# Designing a minibinder against a MoaD/ThiS family protein

The target, a MoaD/ThiS family protein from Alphaproteobacteria: MPRIRFTSNLARHLAAPELTAEGGTVREALDDALADEALLRSYVLDEQGRLRRHVTIFLDGAMITDRRGLSDAVTRDTEIYVLQALSGG

The starting design, a 76-residue minibinder: EEEEEEEEEELEDALRIVTDNLNAMVEARKRAAAAGDEDAGGLTAAKIRRARELLRRARKERSKKLLGEVAKLLFS

Predicted starting complex, target first:
């Protein structure tokens, strides 16, 4: 199962340091992992399911290539890192 | 040309996001050390130095690959 890890300001809302998910793309993995995490989902995705501008994702240390569709492929060994910008003000 | 502009914006946003997170981890480590908890803070001093060096290079070279190496250090 791909593993999804979040920066600490997001991860504080989780009982475990990471989520696991099913899916073959970034979108599928996020939708699966965040299905029961509505607040965290709202911090990562907007109401149209698009990745928020202040959030970025890396797959095994590579930036994703399709931010709009989140169609980048993942496997069960993929480490998905989700980072958000902290408040600038 | 639009795709190139979007890619540059995405890289700038990612650089800012990674920079913000690294700085926050450095500050958390400083606060823990000031409180006498030298083992707290997540990242070691060696990892922080390496992450800052890689981030500086990623920004100068506009390298998504180097930025990804910084991200891996943040989650190590």
């Amino acid at each position: 199962m791909p593993r999804i890890r979040f920066t600490s300001n997001l991860a504080r809302h989780l009982a475990a340091p990471e989520l696991t998910a099913e899916g073959g793309t970034v979108r599928e993995a996020l939708d699966d992992a965040l299905a029961d995490e509505a607040l965290l989902r709202s911090y990562v995705l907007d109401e149209q399911g698009r990745l928020r501008r202040h959030v970025t994702i890396f797959l095994d240390g590579a930036m994703i290539t399709d931010r709009r569709g989140l169609s980048d492929a993942v496997t069960r060994d993929t480490e998905i890192y989700v980072l958000q910008a902290l408040s600038g003000g | 040309e639009e795709e190139e502009e979007e890619e540059e914006e995405e890289l700038e946003d990612a650089l800012r996001i990674v920079t913000d997170n690294l700085n926050a981890m450095v500050e958390a480590r400083k606060r823990a050390a000031a409180a006498g908890d030298e083992d707290a803070g997540g990242l070691t001093a060696a990892k922080i130095r390496r992450a800052r060096e890689l981030l500086r290079r990623a920004r100068k070279e506009r390298s998504k690959k180097l930025l990804g190496e910084v991200a891996k250090l943040l989650f190590s």

The site lies mostly on the target's strands, which present R5, F6, V55, T56, F58 and Y81 through A85, with nearby loop residues such as T7, R53, H54, G61, M63, R67 and L86. The binder meets it with helices 1 and 3. On helix 1, I17 nestles among target H54 to T56 and L83 to A85, N21 hydrogen-bonds to the backbone of target Q84, and D13 forms a salt bridge with target R53. On helix 3, L67 and A71 rest on target F58, while F75 lies against target R5, F6, T7, Y81 and L83.

All structures and outcomes here are computed, with each replacement judged from a predicted interface rather than by experiment. Every round alters the current lead, initially the starting design, and is compared with it.

Round 1. What happens with M25→A in helix 1 and A71→V in helix 3? Prediction: the design ranks higher and becomes the current lead. Position 25 makes no lasting contact with the target as either residue. A71 reaches only target F58, whereas the branched valine also meets Y81 and L83. Better filling of this hydrophobic patch is a plausible cause, although the two replacements are not tested separately.

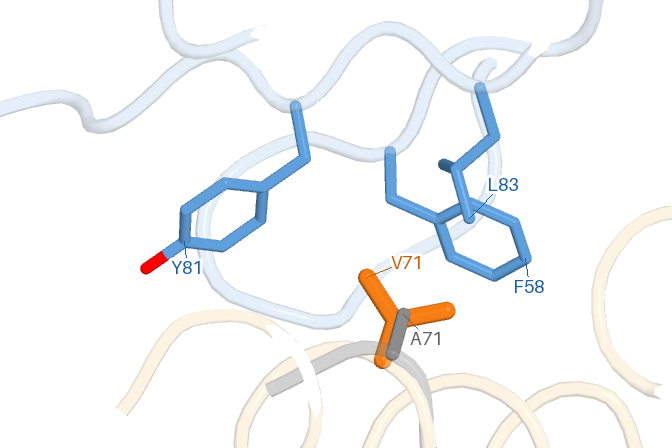
A71→V beside target F58, Y81 and L83, with the old side chain gray, the new one orange and target residues blue. Dashes in these pictures mark polar contacts in a single prediction; a bond that most other predictions lack is treated as absent in the text.

Round 2. How does the lead respond to D20→E in helix 1 together with V71→N? Prediction: the pair is expected to reduce affinity and is set aside. E20 keeps the aspartate's contact with target L86 and adds a hydrogen bond to its backbone. N71 stays against target F58 and L83 but loses Y81. Placing a polar amide among hydrophobic side chains may cost more than the new bond returns.

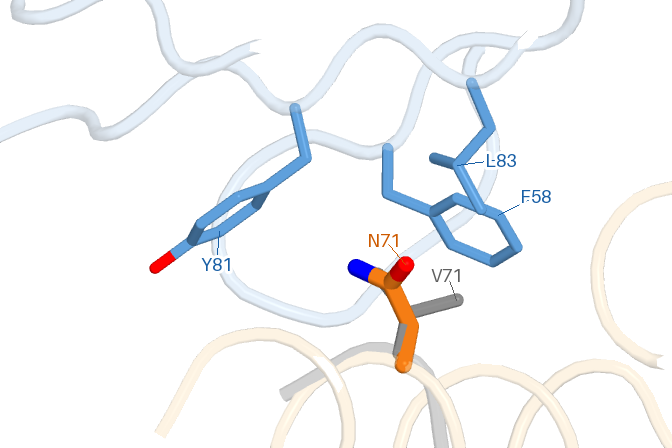
V71→N with target F58, Y81 and L83.

Round 3. What does D20→Y do on its own? Prediction: affinity is expected to be enhanced, and this variant takes over as the current lead. Aspartate lies against target L86, while tyrosine covers both A85 and L86. A broad ring probably suits these nonpolar neighbours better than a small charged group does.

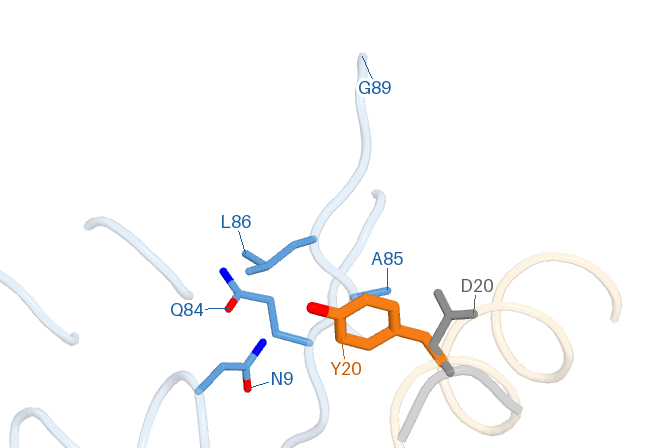
D20→Y near target N9, Q84, A85 and L86.

Round 4. Suppose helix 3 takes both L67→G and K72→G. How does it fare? Prediction: it ranks lower, so the lead stands. Position 67 now only grazes target F58, and position 72 gives up target D60 and G61. Binder A14, V18 and N21 gain contacts with target T56, F58 and L83 respectively, without making up the loss. Glycine both removes packing surface and tends to destabilize helices, and either replacement could be responsible.

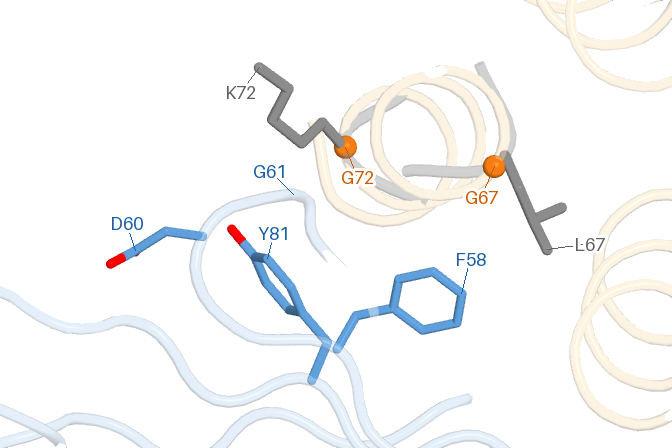
L67→G and K72→G with target F58, D60, G61 and Y81.

Round 5. What follows from Y20→W combined with F75→V? Prediction: reduced affinity is expected, and neither is kept. W20 retains target A85 and L86 and extends to N9. V75 preserves the hydrogen bond from its backbone to target R5, but packs only against Y81, giving up R5, F6, T7 and L83. Binder K72 also leaves target D60. The shrunken footprint at 75 is the likelier cause, though tryptophan's share is unknown.

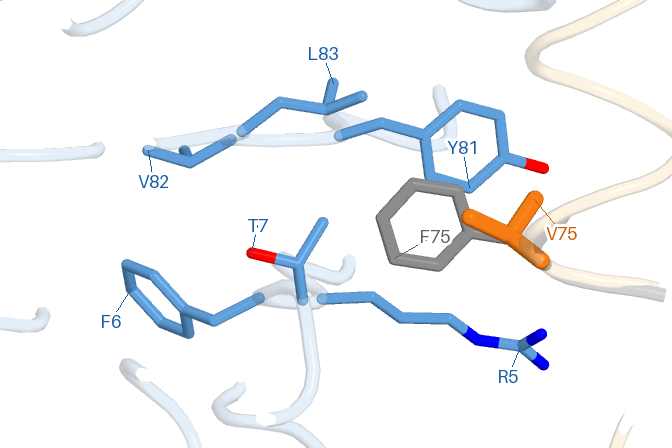
F75→V with target R5, F6, T7, Y81 and L83.

Round 6. Does E69→Q in helix 3 change the ranking? Prediction: it stays about level, and the lead keeps E69. Glutamate has no persistent target contact, and glutamine merely brushes target G61. The charge at this peripheral position appears to matter little.

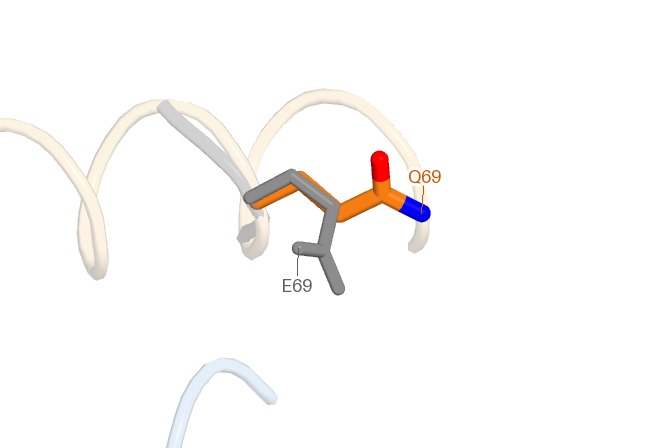
E69→Q, with no target residue near enough to draw.

Round 7. What is the effect of R16→K in helix 1 with L67→F? Prediction: the design ranks far lower and is dropped. R16 has glancing contacts with target R53, H54 and A85, which lysine loses. F67 sits on target F58, as leucine does. A rigid ring may fit there less comfortably, but the contacts do not account for so large a fall or show which replacement causes it.

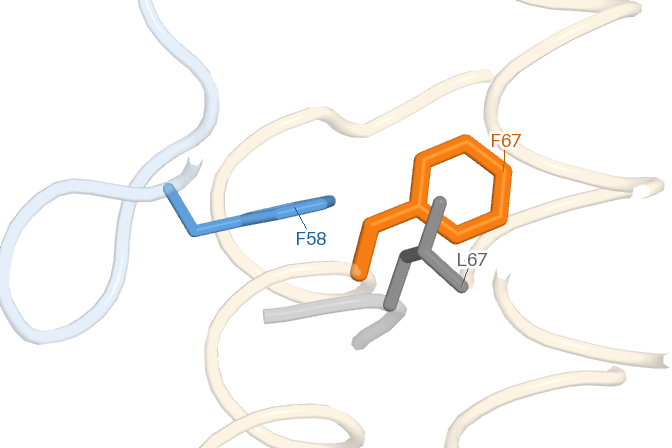
L67→F beside target F58.

Round 8. What if Y20→F removes the tyrosine's hydroxyl? Prediction: expected affinity is essentially unchanged, and Y20 stays. Phenylalanine covers the same target residues, A85 and L86. This suggests that the ring supplies the benefit and the hydroxyl adds little.

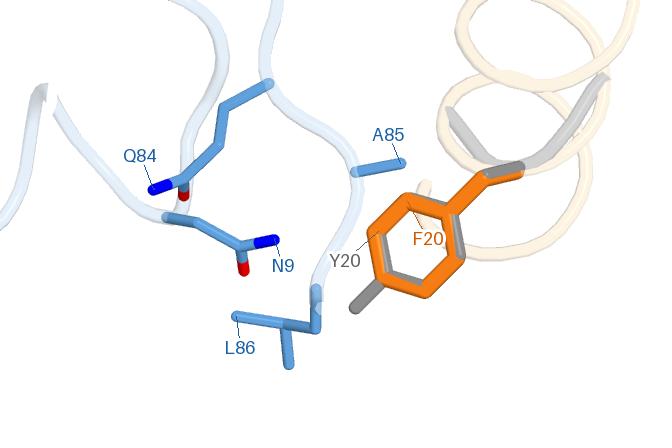
Y20→F near target N9, Q84, A85 and L86.

Round 9. How do L11→F in helix 1 and L74→V in helix 3 perform together? Prediction: they are expected to reduce affinity sharply, leaving the lead in place. Position 11 skims target M63 before and after. The shorter V74 loses a light touch on target L83, and neighbouring binder F75 loses its backbone hydrogen bond to target R5 and its packing on R5 and F6. L74 may help hold F75 in position, although its replacement is not isolated here.

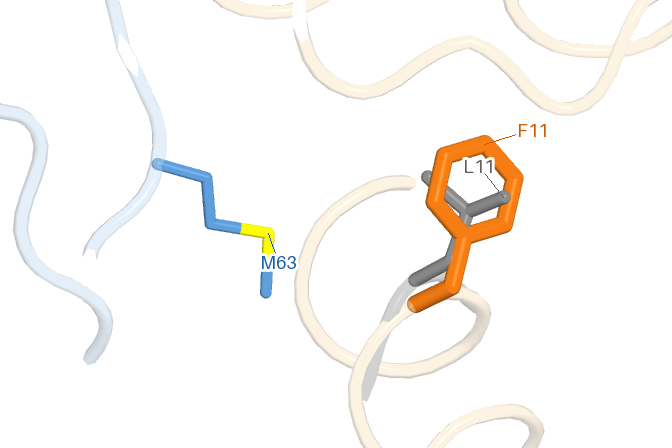
L11→F beside target M63.

Round 10. What comes of E1→S at the binder's N-terminus? Prediction: the variant ranks higher and is carried forward as the current lead. Neither residue makes a stable contact with the target, so the contacts offer no explanation for the gain.

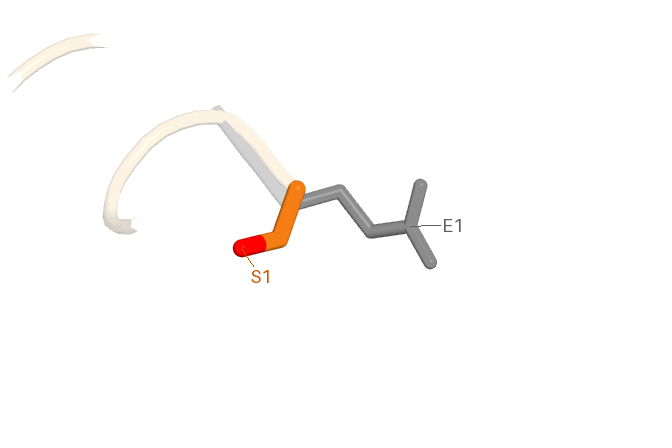
E1→S, with no target residue within drawing range.

Round 11. Where does T19→V in helix 1 leave the design? Prediction: it ranks about the same, and T19 is retained. Valine resembles threonine in shape but lacks its hydroxyl. Since neither engages the target consistently, the interface has little reason to distinguish them.

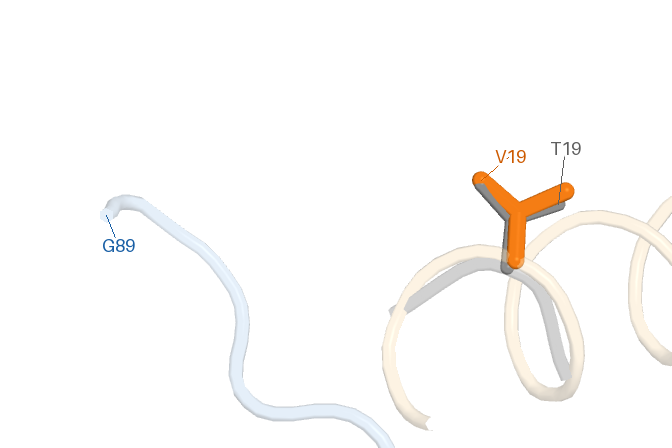
T19→V near target G89.

Round 12. What does Y20→F do now that the lead carries S1? Prediction: there is again no appreciable change in rank, and tyrosine remains. Both rings lie on target A85 and L86, supporting the inference from round 8.

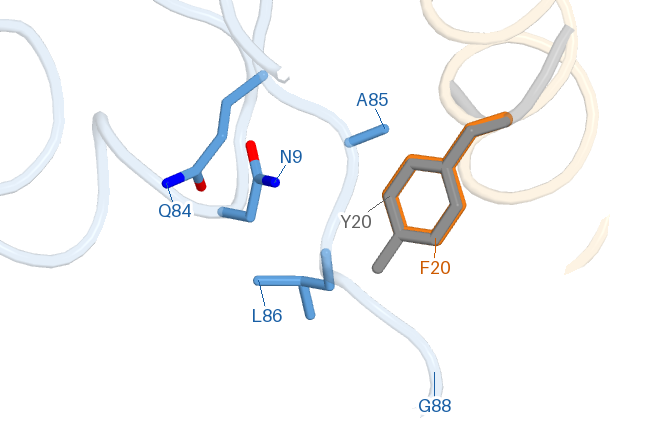
Y20→F with target N9, Q84, A85, L86 and G88.

Round 13. What results from E9→D in helix 1 plus F75→Y? Prediction: a large reduction in affinity is expected, and the pair is discarded. Position 9 stays clear of the target. Y75 keeps its backbone hydrogen bond to target R5 and its contacts with Y81 and L83, but no longer packs on R5, F6 or T7. A new salt bridge between binder E6 and target R68 does not compensate. The hydroxyl may push the ring out of place, though aspartate could also weaken helix 1.

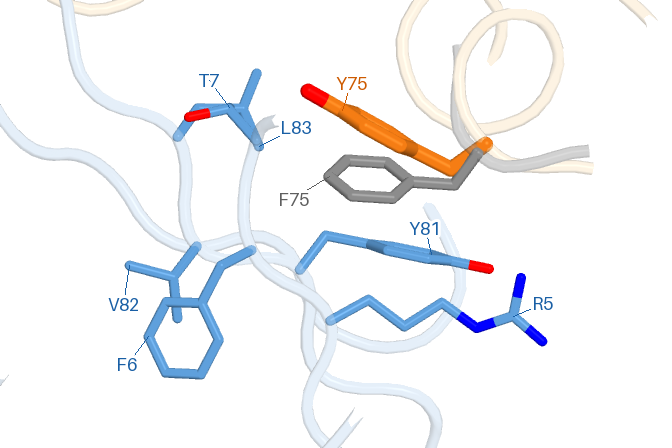
F75→Y with target R5, F6, T7, Y81 and L83.

Round 14. How does L67→W fare alone? Prediction: it ranks far lower, and the lead keeps leucine. Tryptophan still contacts target F58, and binder V18 gains that contact too, so lost contacts do not explain the result. Together with round 7, it suggests that position 67 accommodates an aliphatic side chain better than a bulky ring.

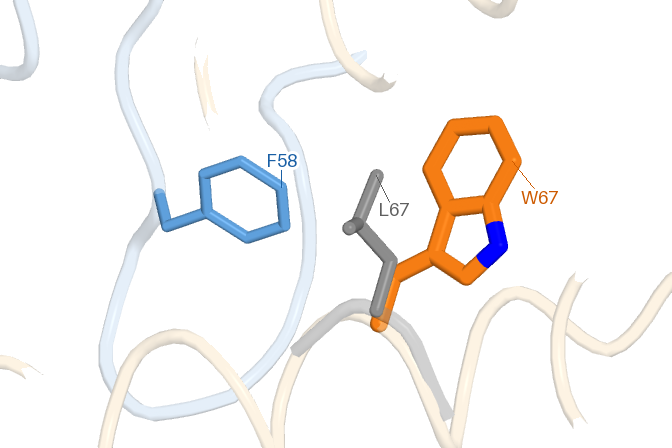
L67→W beside target F58.

Round 15. What about L11→M? Prediction: expected affinity hardly moves, and the replacement is not adopted. Methionine gives up leucine's faint contact with target M63, which apparently contributes little.

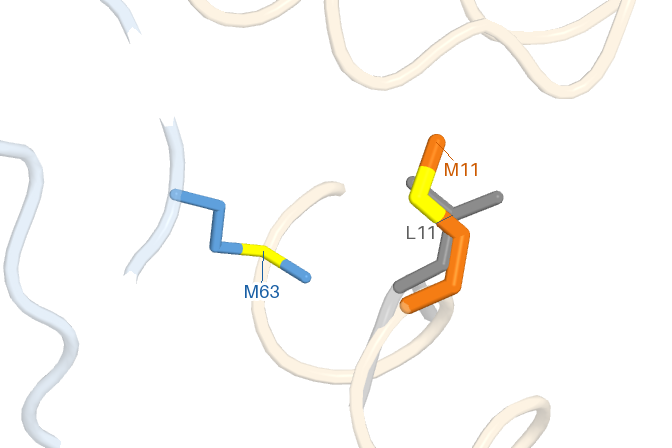
L11→M beside target M63.

Round 16. What happens when helix 1 takes A14→K? Prediction: affinity is expected to fall steeply, so A14 stays. Alanine sits lightly against target T56, F58 and M63, whereas lysine packs on M63 alone. Binder E10 loses target R67, I17 loses target V55, and R16 moves away from the like charge of target R53. The long, charged side chain probably lacks room and shifts the helix.

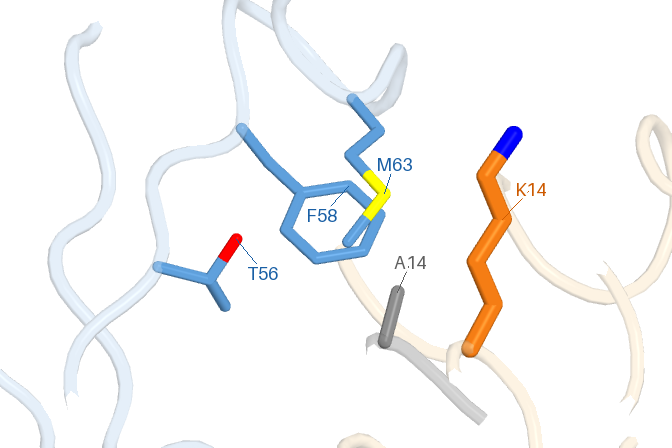
A14→K with target T56, F58 and M63.

Round 17. How does L11→Y compare with the lead? Prediction: the two rank about equally, and L11 is kept. Tyrosine, like leucine, only brushes target M63. Tolerance of both methionine and tyrosine here points toward L74→V as the problem in round 9, without proving it.

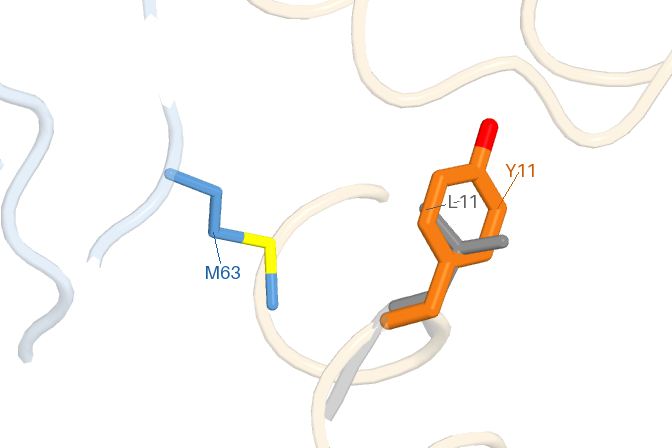
L11→Y beside target M63.

Round 18. What is the outcome of G68→L with F75→W, both in helix 3? Prediction: the design ranks far lower and does not replace the lead. Glycine lightly touches target F58 and G61, while leucine presses on both and on A62. W75 keeps phenylalanine's packing partners but loses the backbone hydrogen bond to target R5, and binder K72 loses target D60 and G61. Extra bulk at either position may pry helix 3 out of place.

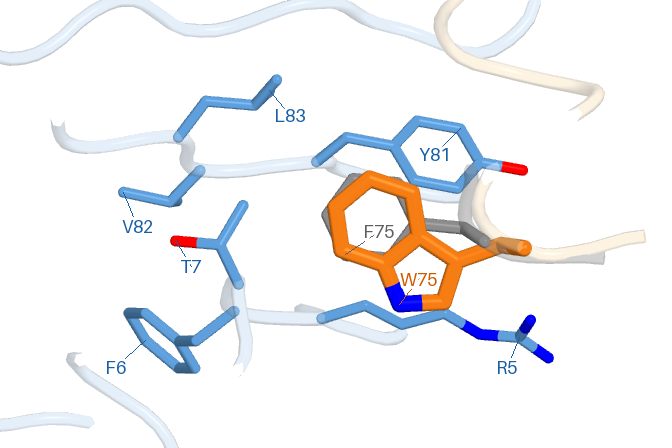
F75→W with target R5, F6, T7, Y81 and L83.

The best design overall comes from round 10 and carries E1→S, D20→Y, M25→A and A71→V. It ranks far higher than the start, and its interface is predicted with confidence.

Its sequence: SEEEEEEEEELEDALRIVTYNLNAAVEARKRAAAAGDEDAGGLTAAKIRRARELLRRARKERSKKLLGEVVKLLFS

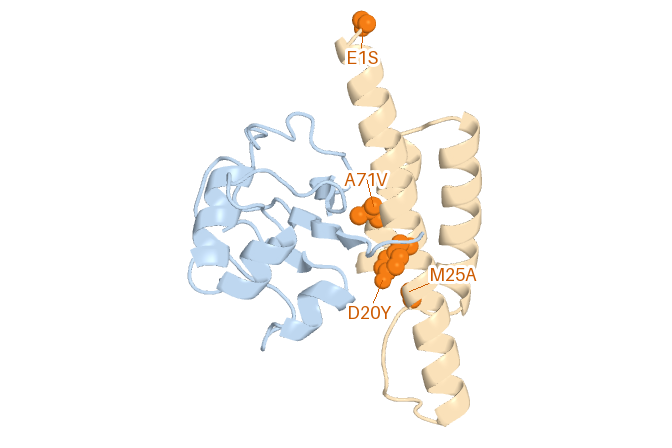
The final complex, with the target pale blue, the binder pale orange and the side chains that differ from the start as orange spheres.

For this target, the predictions favor closely fitted hydrophobic side chains: valine at binder position 71 against target F58, Y81 and L83, leucine at 67 on F58, and phenylalanine at 75 spanning R5 to T7, Y81 and L83. The preferences at 71 and 75 rest on paired replacements. Position 20 favors tyrosine or phenylalanine over target A85 and L86. Binder I17, N21 and D13 supply central packing, a hydrogen bond and a salt bridge in the model, but are never varied.

The predictions argue against lysine at 14 and tryptophan at 67. Less directly, they favor keeping G68 small, retaining K72 and L74, and avoiding a polar residue at 71 or glycine at 67. Positions 11, 19 and 69 tolerate the single replacements tried, while serine at 1 is favored for reasons the contacts do not reveal.